The site on SecB, the protein-export chaperone from Ferrovibrio, posed a problem of mixed chemistry. A binder had to cover proline-rich loops and apolar side chains from strand and helix, while accommodating a glutamate and an arginine that sat close together. The binder here was a nanobody, numbered sequentially along its chain like the target. Every structure and effect below came from prediction, and none was confirmed by experiment.

Target sequence: MTDTANPPPGFNPENAPRFGLNAQYTKDLSFEHPMAPRTFGMNAAPQISVNVGTQAERVNDTMFEVTLRILCEAKHGEETAFVVDLHYAGLFTIANIPPEHIEPLLLVEAPRLLFPFARRIVADATRDGGMPPLMLDPIDFLQQYQRSKQLEAEQKQNQNLA

Starting nanobody: QVQLQESGGGLVQAGGSLRLSCAASGSLADVAEMTWYRQAPGKQREWVATMFRIPLPYYASSVEGRFTLSRDNAKNTVYLQMNSLKPEDTAVYYCNLGDLGGQYWGQGTQVTVSS

In the starting model, the binder's framework W47 lay along the target loop from E14 to P17. CDR2 reached across target F19 and I97 to the helical stretch from H101 to R112, with CDR1 and CDR3 touching its far end. Each variant was built on the incumbent, the best design up to that point, and compared with it.

The run began with Y58V in CDR2, where the tyrosine had rested against target P17, I97, P98 and H101 and hydrogen-bonded to the histidine. Predicted binding was enhanced by the edit. Valine kept only the two prolines, so the hydrogen bond was evidently dispensable. A compact apolar group may have sat more comfortably against the proline rings, though the contacts alone did not explain the gain. This variant became the incumbent.

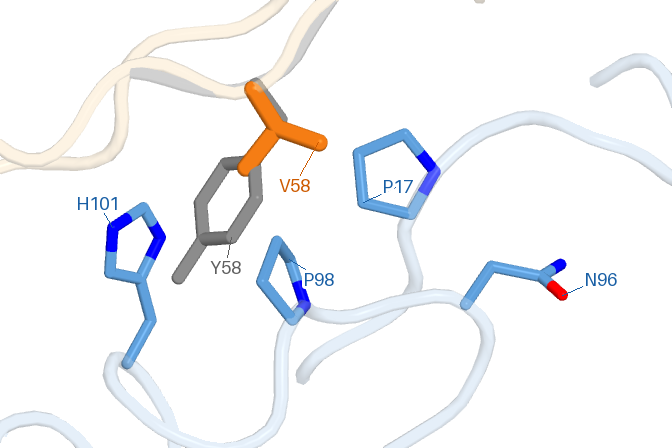
Y58V with target P17, N96, P98 and H101, the old binder laid onto the new pose; in the close-ups the old side chain is gray, the new one orange and target residues blue. Throughout, dashed lines are the polar contacts of just the one model drawn; the text counts only contacts that most of the models share.

E33Q neutralized a CDR1 glutamate that had no persistent contact with the target. It seemed to leave predicted affinity where it was. The glutamine only grazed target P17 and F19, probably too lightly to matter, and the incumbent stayed.

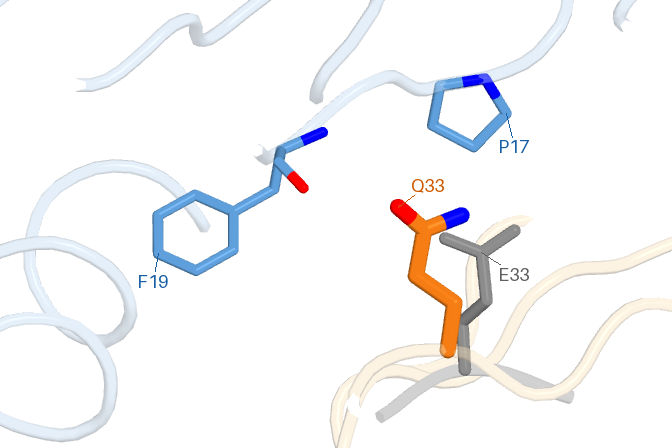
E33Q with target P17 and F19.

A32L/E33Q/L56I paired that edit with two apolar ones. In CDR1, A32 and E33 had no steady partners, while L56 in CDR2 had lain against target H101 and P104. The computed effect on affinity was beneficial. L32 reached target L113, Q33 hydrogen-bonded to the backbone of target F19, and I56 kept the leucine's partners, although binder F52 lost target P17. The added leucine pairing and the backbone bond were both plausible contributors, but E33Q had done little alone and no single edit could be credited. All three were carried forward.

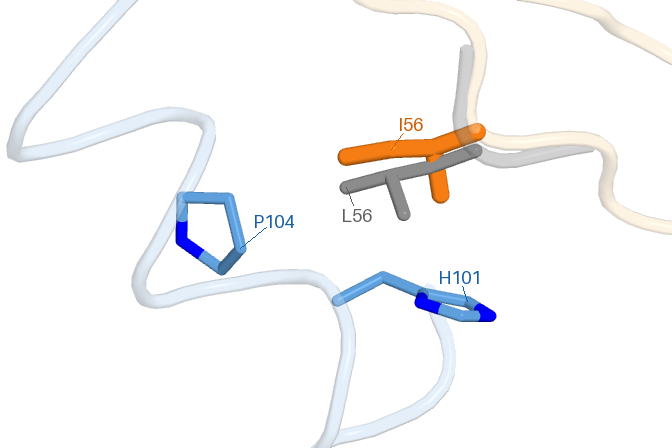
L56I with target H101 and P104.

Y104F removed the hydroxyl from a CDR3 tyrosine that made no lasting contact with the target. When it went into the binder, modelled affinity held. The phenylalanine found no partner either. Elsewhere, binder Y37 and W105 picked up target F11 and W47 lost target P13, with no net benefit, so the edit was not kept.

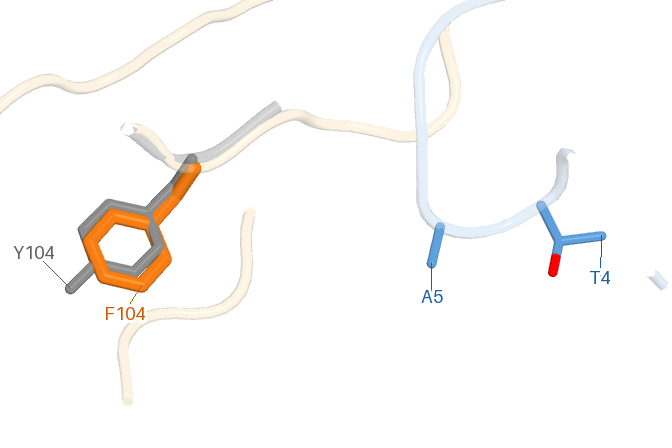
Y104F with target T4 and A5.

R53L replaced the CDR2 arginine that lay against target E109 and R112, forming a salt bridge with the first despite the like charge of the second. The edit was predicted to make a far looser binder than the incumbent. No reliable bound arrangement emerged, so there were no new contacts to read. Presumably leucine, which could not pair with a carboxylate, was a poor match for this charged patch.

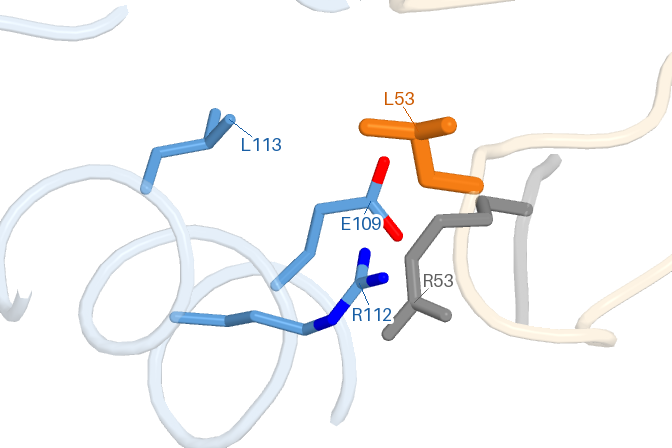
R53L with target E109, R112 and L113.

R53N/I54V/Q103Y changed the same arginine, its CDR2 neighbor I54, which had sat on target V108 and E109, and Q103 in CDR3, which had brushed target N12. Versus the incumbent, the variant bound far worse in the model. The pose moved, and N53 touched target R112 but no longer E109. V54 added target L142 to the isoleucine's partners and Y103 met target M1 and D3, while binder W47 and T50 lost target P13 and P17, respectively. The missing salt bridge was a natural suspect given R53L, but the edits could not be separated.

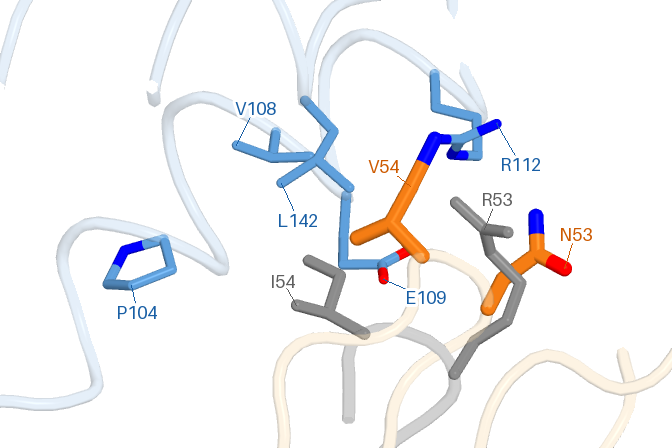
I54V and R53N with target P104, V108, E109, R112 and L142.

I54W was then examined alone, placing an indole where isoleucine had met target V108 and E109. Predicted binding was greatly diminished. The tryptophan touched target P104, V108 and L142 but gave up E109, and binder W47 again lost target P13. Fresh contacts from binder V58 to target H101 and from W105 to target F11 did not compensate. The ring was probably too bulky to seat against the helix as isoleucine had.

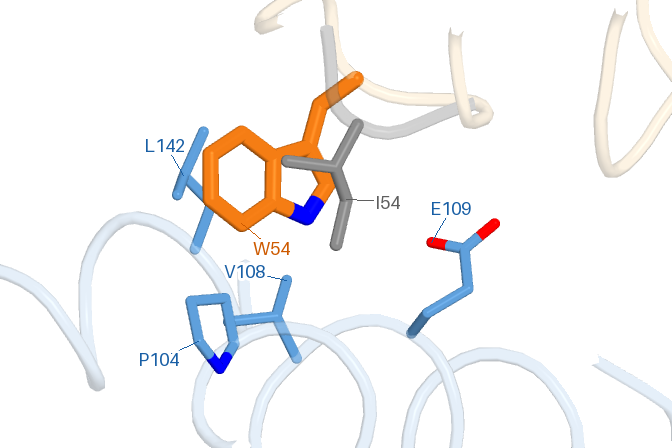
I54W with target P104, V108, E109 and L142.

Y104T exchanged the unengaged CDR3 tyrosine for a small polar residue. This appeared to leave computed affinity unchanged. Threonine also stayed clear of the target, which suggested that the ring had been contributing little, and the incumbent stood.

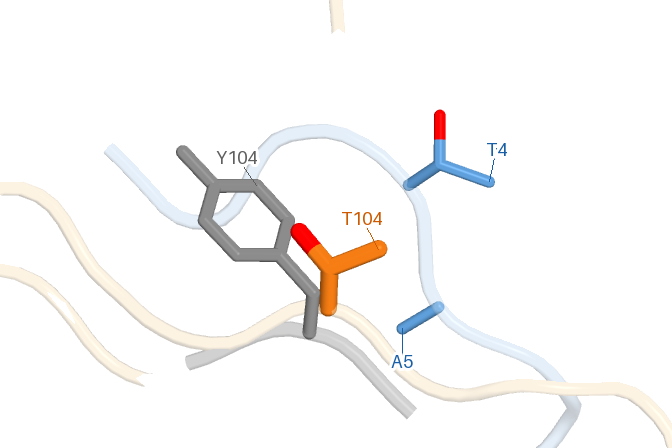
Y104T with target T4 and A5.

F52K put a charge in place of the CDR2 phenylalanine that nestled among target F19, I97 and L105. The expected effect on affinity was severely detrimental. The complex could not be modelled with any confidence. Burying an ammonium group among those apolar side chains would cost its hydration and offer no countercharge, which was the likely difficulty.

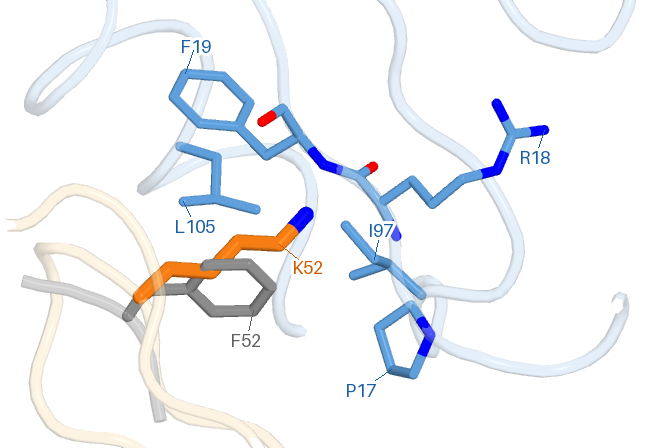
F52K with target P17, R18, F19, I97 and L105, the variant laid onto the earlier design's pose.

Y104W tried a larger ring at the CDR3 position where tyrosine had no steady partner. With it in the binder, predicted affinity stayed level. Even tryptophan did not engage the target. A salt bridge from binder D30 to target R112, also seen in the starting model, reappeared without a clear gain, and the edit was set aside.

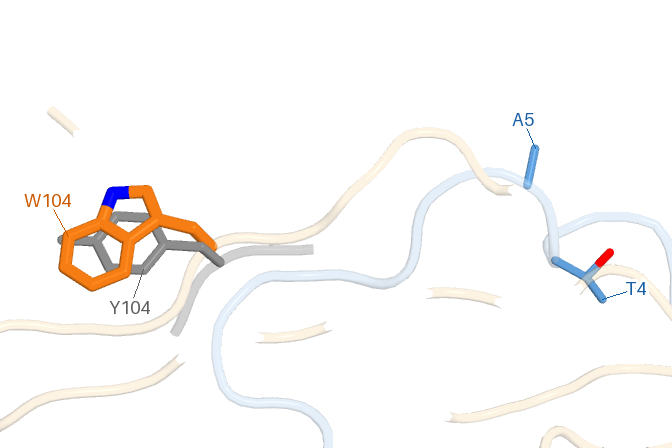
Y104W with target T4 and A5.

F52L/I54R/Y104K altered the binder's contact with target F19, I97 and L105, its neighboring contact with V108 and E109, and the free CDR3 tyrosine. The model indicated a looser binder than the incumbent. In a displaced pose, L52 retained only target I97, R54 lay against target P104 and E109 without a salt bridge, and K104 touched nothing consistently. Binder L32 gained target F19 and G20, but Y37 and W47 lost target P13. Thinner apolar packing by CDR2 could have explained the decline, though no edit was isolated.

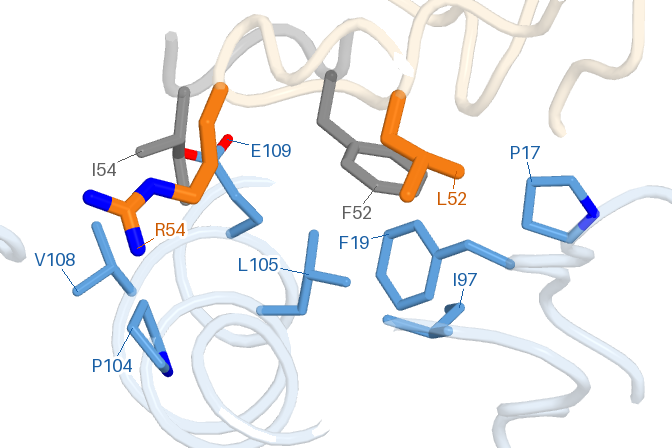
F52L and I54R with target P17, F19, I97, P104, L105, V108 and E109.

F52S/L100S/Y104E made three binder positions more polar. F52 had lain among target F19, I97 and L105, L100 in CDR3 had rested on target L21, and Y104 had been free. Against the incumbent, modelled binding was far worse. No dependable pose was found. The serines probably removed too much hydrophobic surface, but their separate costs, and any from the glutamate, remained unknown.

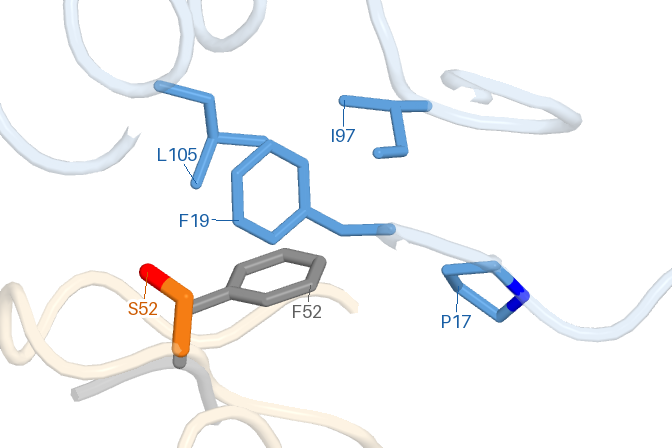
F52S with target P17, F19, I97 and L105, the variant laid onto the earlier design's pose.

I54Y set a phenol where the isoleucine had contacted target V108 and E109. Predicted binding was sharply reduced. Tyrosine kept only V108, the adjacent binder R53 lost its salt bridge to target E109, and binder W47 and T50 let go of target P13 and P17. As with tryptophan, a large ring here seemed to disturb contacts well beyond its own position.

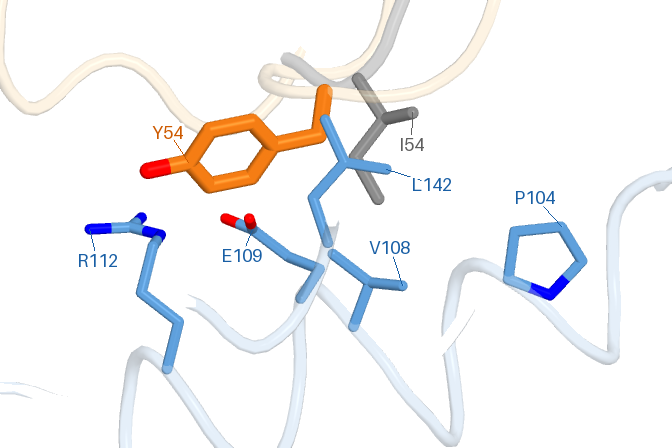
I54Y with target P104, V108, E109, R112 and L142.

F52I offered a branched aliphatic group to target F19, I97 and L105, the phenylalanine's partners. It seemed to leave predicted affinity about where it was. Isoleucine reached all three, and binder I54 and I56 also closed on target L105, while R53 eased off target R112. The patch apparently needed well-placed hydrophobic bulk more than aromaticity. With no gain, F52 was retained.

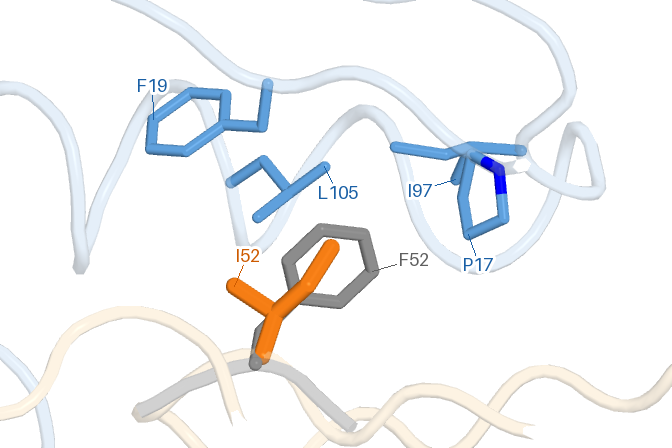
F52I with target P17, F19, I97 and L105.

L32M lengthened the CDR1 side chain that rested on target L113. No appreciable effect on affinity was predicted. Methionine kept L113 and added target F19, and binder D30 again paired with target R112. Either apolar residue seemed adequate at this edge, and the extra contacts did not displace the incumbent.

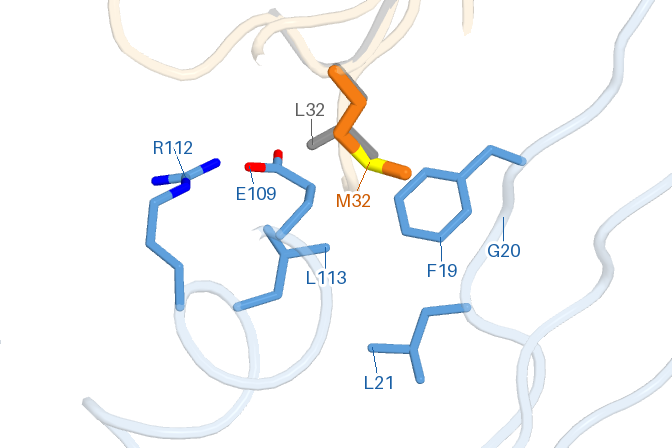
L32M with target F19, G20, L21, E109, R112 and L113.

P57Y replaced a CDR2 proline that only skimmed target H101. When it was put into the binder, predicted affinity rose substantially. Yet the tyrosine also just skimmed H101, and the only added contact was between binder I56 and target L105, which had appeared with F52I to no advantage. The contacts therefore did not account for a gain of this size. Removing proline's backbone constraint may have let CDR2 settle better. The variant became the incumbent.

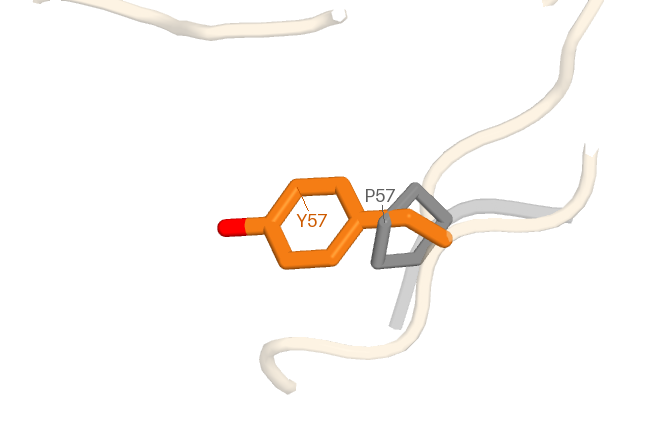
P57Y, with no target residue close enough to be drawn.

R53G removed the side chain that bridged to target E109 and lay beside R112. It was expected to yield a looser binder than the new incumbent. Glycine scarcely reached E109, and binder L100 lost target L113. Meanwhile, binder A29 made a backbone hydrogen bond to target R112, L32 met target F19 and I54 met target L105. Losing the salt bridge again seemed costly. The penalty was milder than with leucine, perhaps because of these adjustments or the different parent design.

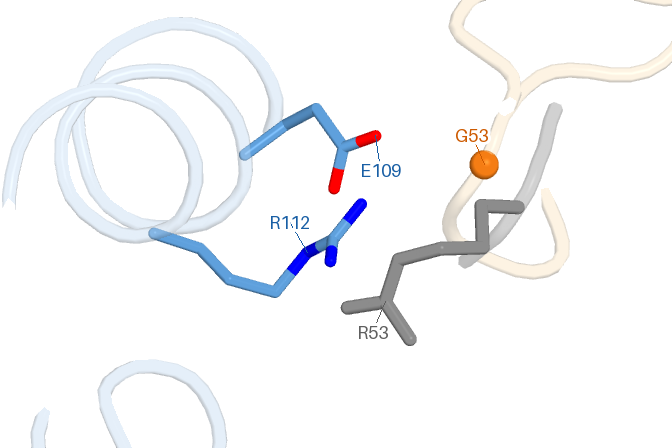
R53G with target E109 and R112.

V31A trimmed a CDR1 valine that had no regular contact with the target. Versus the incumbent, the variant bound about equally well in the model. Alanine was likewise out of reach, so there was presumably little to gain or lose, and the valine stayed.

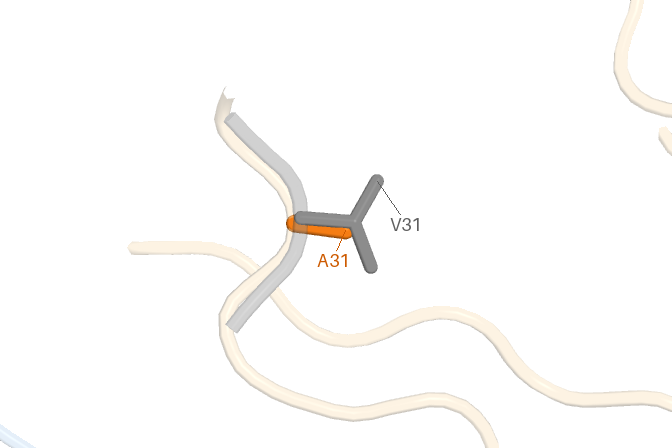
V31A, with no target residue close enough to be drawn.

The best design overall was A32L/E33Q/L56I/P57Y/Y58V. It had a confidently modelled interface and was predicted to bind far better than the start.

Final nanobody: QVQLQESGGGLVQAGGSLRLSCAASGSLADVLQMTWYRQAPGKQREWVATMFRIPIYVYASSVEGRFTLSRDNAKNTVYLQMNSLKPEDTAVYYCNLGDLGGQYWGQGTQVTVSS

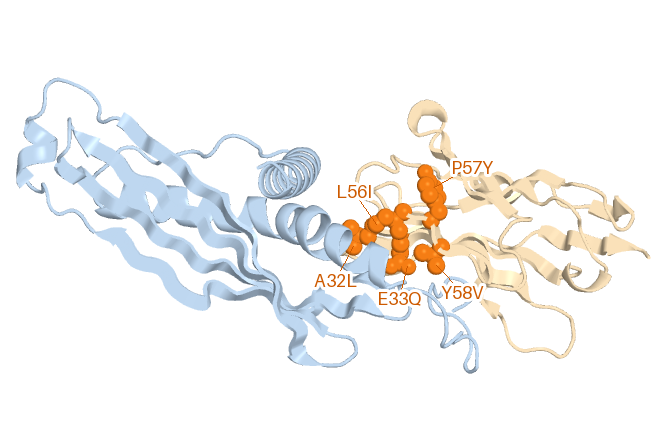
The whole final complex, with the target pale blue, the binder pale orange and the side chains that differ from the start as orange spheres.

The predictions favored a binder whose CDR2 carried the center of the interface. Position 52 needed a hydrophobe able to span target F19, I97 and L105, with phenylalanine and isoleucine both serving. Position 53 was best as arginine paired with target E109, even with R112 nearby, and position 54 as isoleucine against target P104, V108 and E109. Tyrosine was strongly preferred to proline at 57, for reasons the contacts left open, and valine to tyrosine at 58, against target P17 and P98.

Around that center, the favored design placed I56 on target H101, P104 and L105, leucine at 32 on target L113, and Q33 on the backbone of target P17 and F19, though these three were supported only as a group. Methionine did as well as leucine at 32. Binder L100 covered target L21 and L113, and framework residues, including Y37, W47 and T50, held the target's N-terminal loop but were never varied. Binder positions 31 and 104 were indifferent to the single edits tried. The models argued against a charged or small polar residue at 52, loss of the arginine at 53, and large aromatic rings at 54.